Mutating a minibinder against a Xaviernesmea oryzae peptidase

The target is a peptidase from Xaviernesmea oryzae.

Target sequence: MLSLSVPVTALASEREAVKTYAIAGRTGAELYASIGERGPMIGKGRRVIAHTGFRLTWKRDYQQDGKACRLASAEPTLTITYTLPKPAERLTGSLARSWTSFIDGVRRHELEHGRFIREMVAEISQASIGLSAPDDPGCRLVRQMLNTRLKEISGRNGQRHSAYDRAELTEGGNVHQLILALVNGP

Starting binder sequence: MEKEKMKIKGAFPPLYEEKEVEAEKIDDNVYLYVVKYEKKIYRIYIFVDDEGNLLFVDYEEKEIEE

Predicted starting complex, target first:
């Protein structure tokens, strides 16, 4: 009889991590300028305030049964990494309050990107269920069918991220307002 | 048959560490890299966005018969 056992919790196939980059400044405008100098680079050398990245891996198991093929299992592993600015020195007074408002808003914006990624993973999982073909030696058709679905889902997700950033950074958008409040504050 | 160099990383043995590979383009936005690692053959599908950035990898493994 075992008197104590530690349950083996299956590791979530999903992890989140936060990374920071150091910035400097004694005013909101100086902090924002430092973001422009030190922020993460994406794409064609654009610096951004913050970034949501992810690493996604799918393990697939295809089973051949006579001429038929089916996708027997699909297991995702997802890591989401948020990259955020952090003042190198402690802020005080009204600057600290202004910074807190700014970084809380930026973090909320990035978390929405995280939500989109998790929803994409759920869509891919759903698209994998029941995938089969009755005359498919070597599982070529099932693989092609899956690849086509994955391209469609990930393409739509990419457009979702882009449209969200466009709305948030355009005049009147939440991130645009966060920037104005920071730069025009103490 | 197009082959491109790309840096990829996954959560499985041949790609626990980031690695530059030569992968064959098999469709728009989809590449295939096949590798033997230890006693297994891995077929690794690499999905990229329209700008060529890595989105995710999809793999299957098969034991090598001895």
């Amino acid at each position: 009889m075992l008197s104590l056992s530690v349950p083996v919790t299956a590791l979530a196939s999903e992890r989140e991590a936060v990374k920071t980059y150091a910035i400097a400044g004694r005013t909101g405008a100086e902090l924002y300028a430092s973001i422009g100098e030190r922020g993460p680079m994406i794409g064609k050398g654009r610096r951004v305030i913050a970034h949501t990245g992810f690493r996604l891996t799918w393990k697939r198991d295809y089973q051949q049964d006579g001429k038929a093929c089916r996708l027997a299992s699909a297991e995702p592993t997802l890591t989401i990494t948020y990259t955020l600015p952090k003042p190198a020195e402690r802020l005080t007074g009204s600057l600290a309050r202004s910074w807190t408002s700014f970084i809380d808003g930026v973090r909320r914006h990035e978390l929405e990107h995280g939500r989109f990624i998790r929803e994409m993973v759920a869509e891919i999982s759903q698209a994998s269920i029941g995938l089969s073909a009755p005359d498919d030696p070597g599982c070529r058709l099932v693989r092609q069918m899956l690849n086509t679905r994955l391209k469609e889902i990930s393409g739509r997700n990419g457009q979702r991220h882009s449209a969200y950033d466009r709305a948030e950074l355009t005049e009147g958008g939440n991130v645009h307002q966060l920037i104005l409040a920071l730069v025009n504050g103490p | 048959m197009e082959k491109e160099k790309m840096k990829i990383k996954g959560a499985f043995p041949p790609l626990y560490e980031e690695k530059e590979v030569e992968a064959e383009k098999i469709d728009d936005n989809v590449y295939l890299y096949v590798v033997k690692y230890e006693k297994k053959i891995y077929r690794i599908y690499i999905f990229v966005d329209d700008e060529g950035n890595l989105l995710f990898v999809d793999y299957e493994e098969k034991e090598i018969e001895e």

Every structure and binding outcome described here is a computer prediction, and none has been measured.

1. What does D27S/V30I, in binder strands 2 and 3, do to the starting design, our first baseline? Prediction: a loss. Binder D27 forms a salt bridge with target K151, which neutral serine cannot replace. I30 rests against target N147 where V30 met K151, and the backbone hydrogen bond from binder D28 to that lysine also disappears. Letting go of K151 is the likely cost, and the baseline stays.

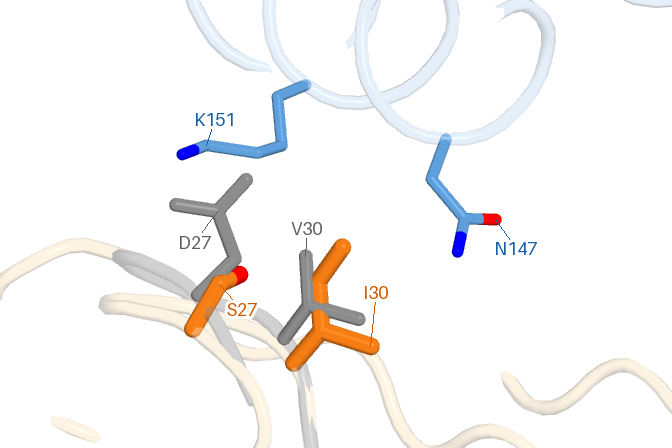
D27S/V30I near target N147 and K151, with old side chains in gray, new ones in orange and target residues in blue. Dashes in these pictures mark polar contacts in a single prediction; the text follows the consensus of the predictions, so the two can differ.

2. How does F56N, in binder strand 5, fare? Prediction: it brings a loss. The phenylalanine lies against target L56, I124 and L150. Asparagine keeps only L150 from that group and hydrogen-bonds to target W58 and R60, while the binder shifts position. The new polar contacts apparently do not make up for taking a large ring off a hydrophobic patch.

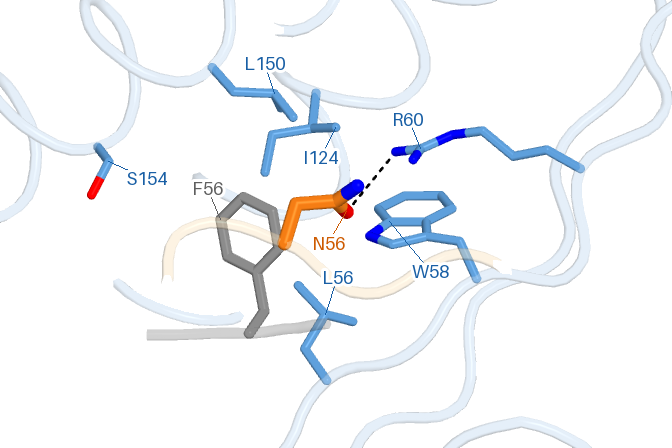
F56N among target L56, W58, R60, I124 and L150.

3. What follows from F47E/F56Y, in binder strands 4 and 5? Prediction: a large loss, with no reliable placement of the binder on the target. In the baseline, binder F47 covers target N147, L150 and K151, sharing L150 with binder F56. A charged glutamate may suit that leucine poorly, though this variant cannot separate the two mutations.

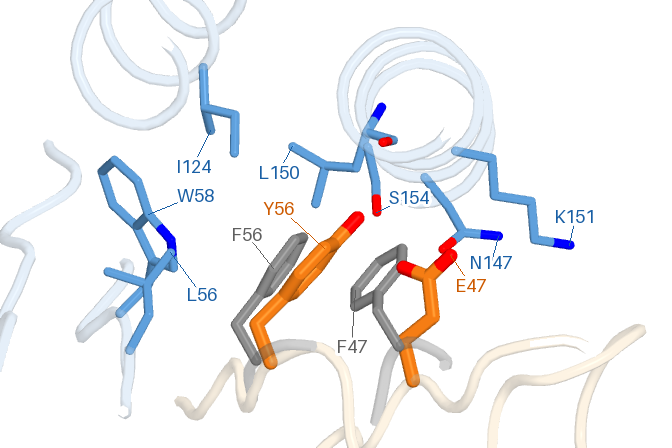
F47E/F56Y with target L56, I124, N147, L150 and K151.

4. What happens with D58H/E60G, both in binder strand 5? Prediction: a gain, and this variant becomes the baseline. The binder gives up the salt bridges from D58 to target R60 and from E60 to target R143. H58 still lies against target W58 and R60, but also reaches L146 and L150 and hydrogen-bonds to N147. G60 loses the glutamate's contact with target Y62 and only grazes R60. The histidine ring, able both to pack and to hydrogen-bond, plausibly outweighs the lost charge pairs, but neither mutation is tested alone.

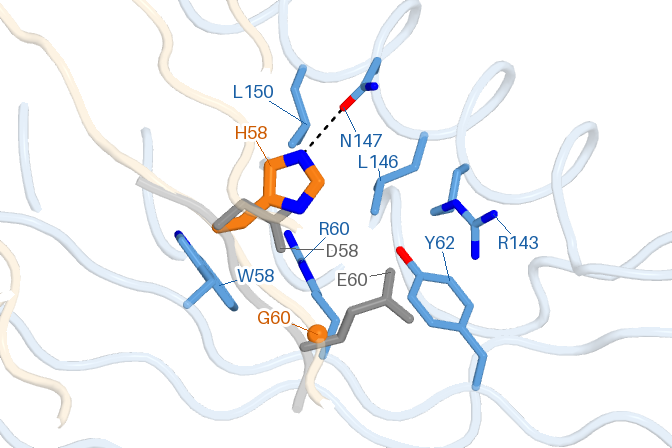
D58H/E60G beside target W58, R60, Y62, R143, L146, N147 and L150.

5. How does the binder respond to Y45F/F47K in strand 4? Prediction: the loss is large, and the complex becomes uncertain. Binder Y45 contacts target R143 and N147 in the baseline and hydrogen-bonds to R143, but phenylalanine lacks its hydroxyl. F47K replaces a ring lying on target L150 and K151 with a positive charge that could repel K151. Either change could contribute.

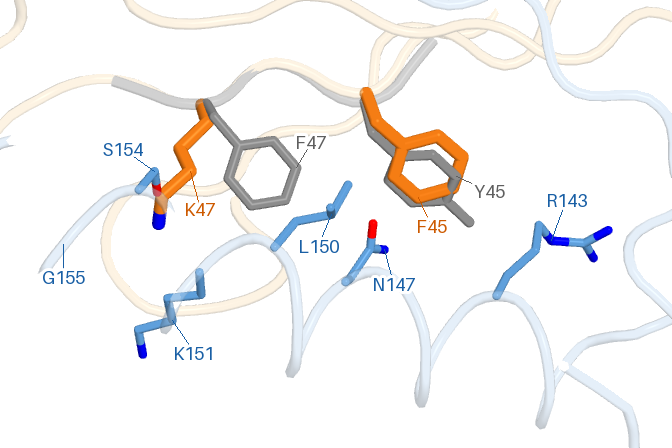
Y45F/F47K overlaid on the baseline pose, near target R143, N147, L150 and K151.

6. What is the effect of Y59I, in binder strand 5? Prediction: a large loss from this mutation alone. Binder Y59 makes backbone hydrogen bonds with target W58 and R60 and lies across T57, W58 and K59. With isoleucine, no dependable binding arrangement emerges. Since isoleucine generally suits strands, the result suggests that this position also needs tyrosine's broad side chain to cover the target strand.

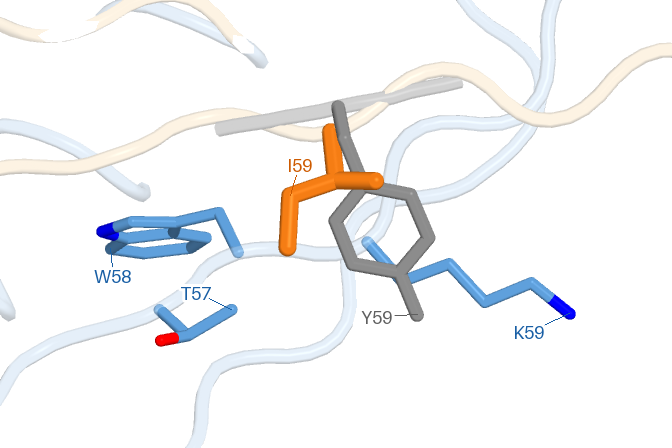
Y59I overlaid on the baseline pose, beside target T57, W58 and K59.

7. Where do the binder loop mutations F12Y/D28N lead? Prediction: to a large loss, leaving the binder's position unresolved. In the baseline, binder F12 leans on target T57, and binder D28 only brushes target K151. One mutation adds a hydroxyl and the other removes a charge. These modest contacts do not explain so large an effect.

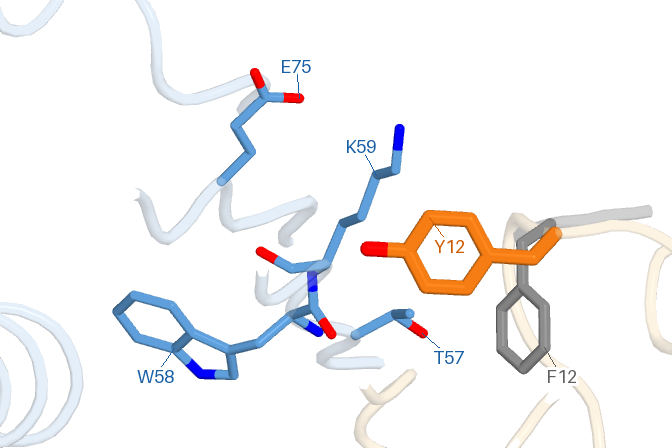
F12Y overlaid on the baseline pose, near target T57, W58, K59 and E75.

8. What comes of V57L/G60Y, in binder strand 5? Prediction: a gain, so both mutations join the baseline. Binder L57 keeps the backbone hydrogen bonds to target L56 and W58, though it loses valine's contact with T57. Where glycine offered almost nothing, Y60 settles against target R60, Y62 and R143 and hydrogen-bonds to R143. Elsewhere, binder V30 regains target K151 and binder R43 stops packing against target R143. Filling the space at position 60 seems the likelier cause, although V57L may contribute.

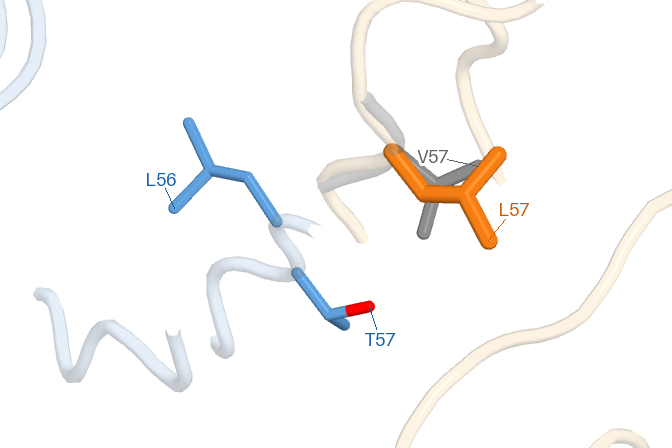
V57L beside target L56 and T57.

9. How does A11K/F56Y, in a binder loop and strand 5, compare? Prediction: essentially no change, and the baseline is kept. Binder position 11 trades target T77 for R55. Y56 preserves the ring's contacts with target L56, I124, L150 and S154, adds W58, and hydrogen-bonds to S154 and the backbone of L150. The patch thus appears to accept another aromatic ring, which points toward F47E as the problem in variant 3. The new hydrogen bonds may only repay the cost of stripping water from the hydroxyl, or the two mutations may offset each other.

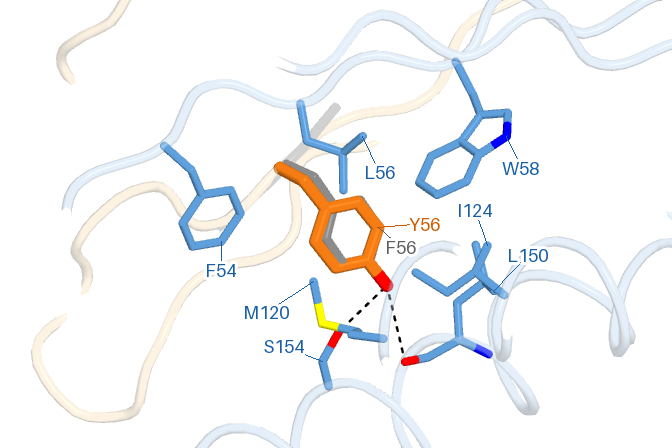
F56Y among target L56, W58, I124, L150 and S154.

10. What does A11Y do in that same binder loop? Prediction: it yields a gain and is carried forward. Alanine touched target T77, whereas tyrosine lies against target R55, plausibly because a flat ring pairs well with arginine. Lysine reached R55 too, but brought a like charge. Elsewhere, binder F56 adds target M120, binder L57 meets target T57, and binder H58 hydrogen-bonds to target R60. Binder K9 and F12 lose their contacts, and binder R43 no longer sits close to the like-charged target R143. Some of the benefit may come from these wider adjustments.

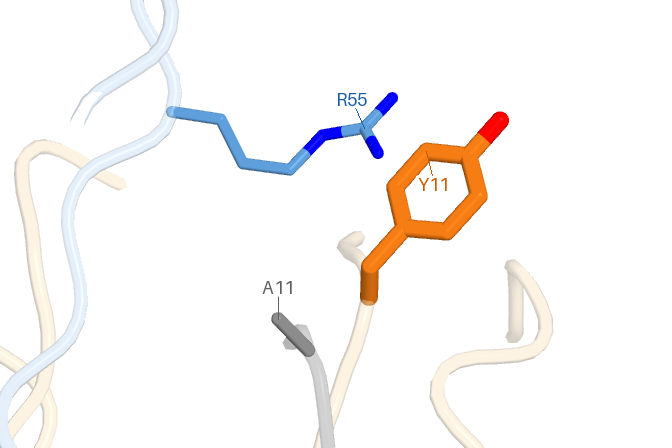
A11Y beside target R55, with the old binder overlaid on the new pose.

11. What results from L55V/E61D, toward opposite ends of binder strand 5? Prediction: a large loss. Binder L55 lightly touches target F54, L56 and S154, while binder E61 lies along target K59 and forms a salt bridge with it. Neither shorter replacement holds a lasting contact. The binder shifts, and its Y59 loses target T57. Aspartate keeps the charge, so reach may matter here, though the effect of L55V cannot be separated out.

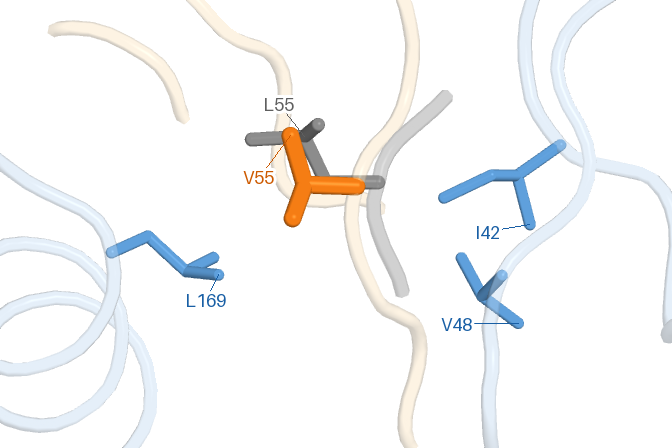
L55V with target I42, V48 and L169, the old binder overlaid on the new pose.

12. How does V30A/F56L, in binder strands 3 and 5, turn out? Prediction: the variant suffers a large loss and has no trustworthy docked position. In the baseline, binder V30 touches target K151, and binder F56 nestles among target L56, W58, M120, I124, L150 and S154. Both replacements are nonpolar but smaller, suggesting that size and shape matter at one or both sites.

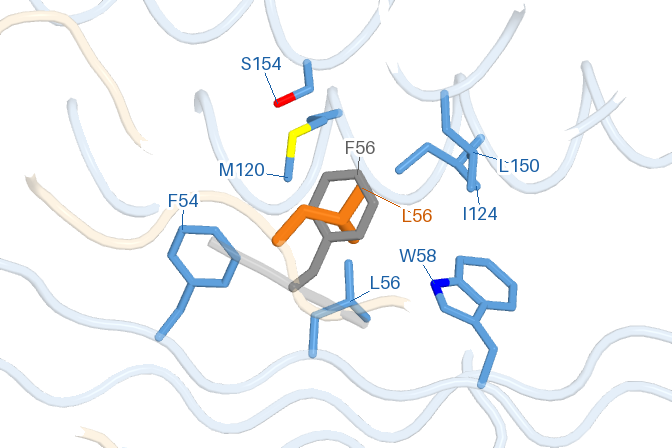
F56L among target L56, W58, M120, I124, L150 and S154.

13. What about Y11S/Y45L, in a binder loop and strand 4? Prediction: a large loss. The mutations remove the ring that meets target R55 and the ring that spans target R143 and N147, and the binder can no longer be placed with confidence. Serine and leucine offer no comparable flat face to an arginine, a plausible explanation that does not say which mutation costs more.

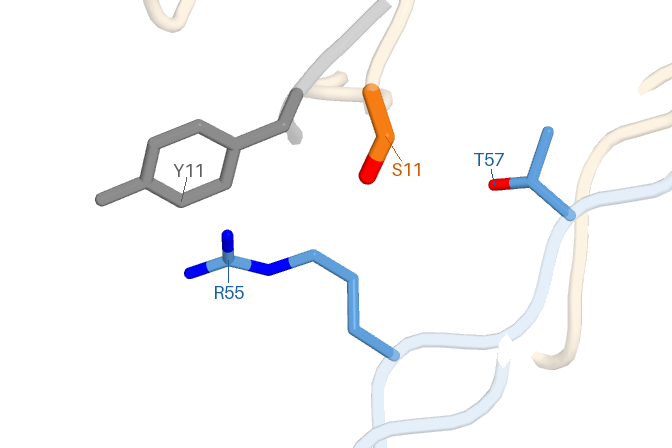
Y11S overlaid on the baseline pose, near target R55 and T57.

14. What changes with F47L/E51Q, in binder strand 4 and a loop? Prediction: the pair gives a loss. Binder L47 keeps target L150 and K151 but loses N147, which binder V30 now touches. Q51 drops the glutamate's faint contacts with target K44 and R46. Binder F56 also loses target W58, and binder H58 its hydrogen bond to target R60. Leucine appears to be a partial substitute for the ring, consistent with the larger losses in variants that place a charge at position 47, though each carries a second mutation.

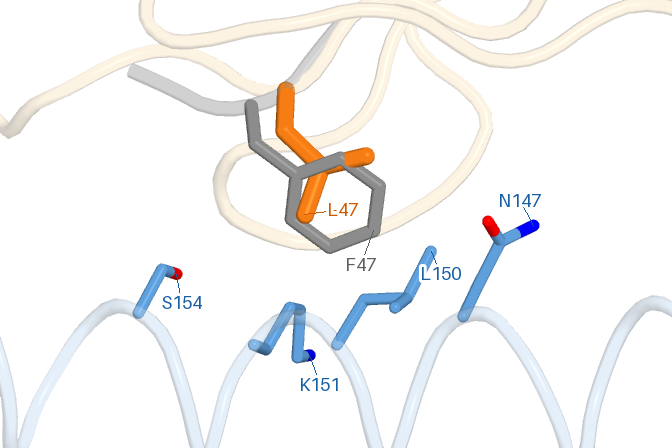
F47L beside target N147, L150, K151 and S154.

15. How does D27N/E51N, in binder strand 2 and a loop, affect the complex? Prediction: a large loss, with the binder displaced. Binder D27 lies against target K151 in a salt bridge, and binder E51 skims target K44 and R46. Neither asparagine maintains a contact. As in variant 1, removing the charge at position 27 accompanies a loss, suggesting that this salt bridge helps position the binder. Weaker attraction at position 51 may add to the effect.

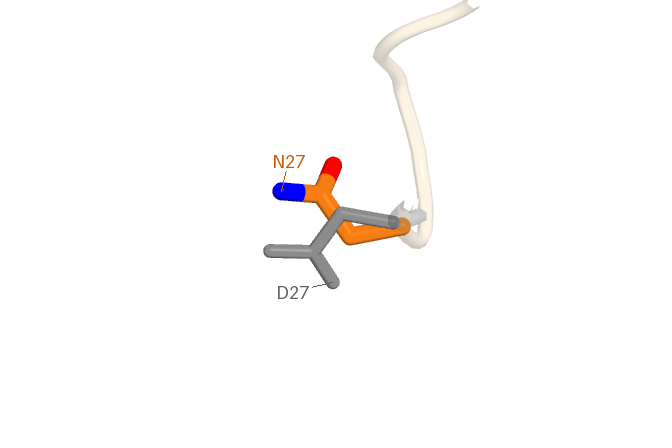
D27N with the old binder overlaid on the new pose and no target residue near enough to draw.

16. What does H58F/Y60K, in binder strand 5, produce? Prediction: a large loss, with no well-defined complex. Phenylalanine keeps a ring at position 58 but cannot make histidine's hydrogen bonds to target R60 and N147. Lysine removes the ring resting on target Y62 and R143 and brings a positive charge near target arginines. Either could be responsible, and the baseline stands.

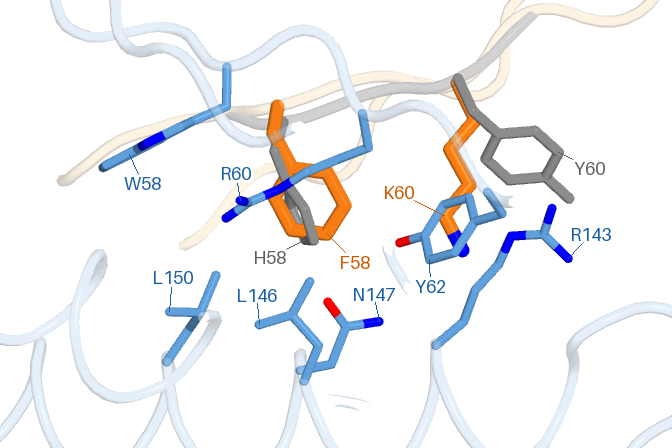
H58F/Y60K overlaid on the baseline pose, among target W58, R60, Y62, R143 and N147.

The best design is variant 10, which carries A11Y/V57L/D58H/E60Y relative to the start and shows a large predicted gain over it.

Final binder sequence: MEKEKMKIKGYFPPLYEEKEVEAEKIDDNVYLYVVKYEKKIYRIYIFVDDEGNLLFLHYYEKEIEE

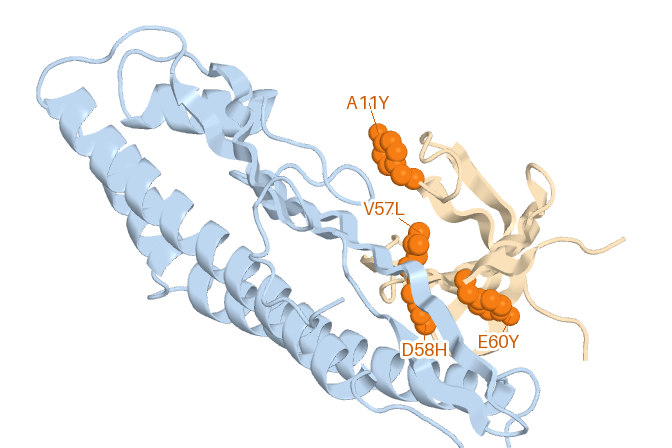
The whole final complex, with the target in pale blue, the binder in pale orange and side chains that differ from the start as orange spheres.

The predictions favor a binder whose strand 5 pairs, through the backbone at positions 57 and 59, with target L56, W58 and R60. Around that pairing they favor rings: phenylalanine, or perhaps tyrosine, at binder position 56 for the hydrophobic patch around target I124 and L150, phenylalanine at 47 over target N147, L150 and K151, and tyrosine at 59 along the target strand. Histidine at binder position 58 combines packing with hydrogen bonds, and tyrosines at 11, 45 and 60 lie against target R55 or R143.

They also favor keeping binder D27 and V30 at target K151, and binder E61 at target K59, although the starting salt bridges from positions 58 and 60 are replaceable. The changes to avoid, judged mostly from paired mutations, are shrinking the interface rings, putting a charge at binder position 47 or a lysine at 60, removing the hydrogen-bonding ability at 58, and neutralizing or shortening the acidic side chains that reach the target's lysines.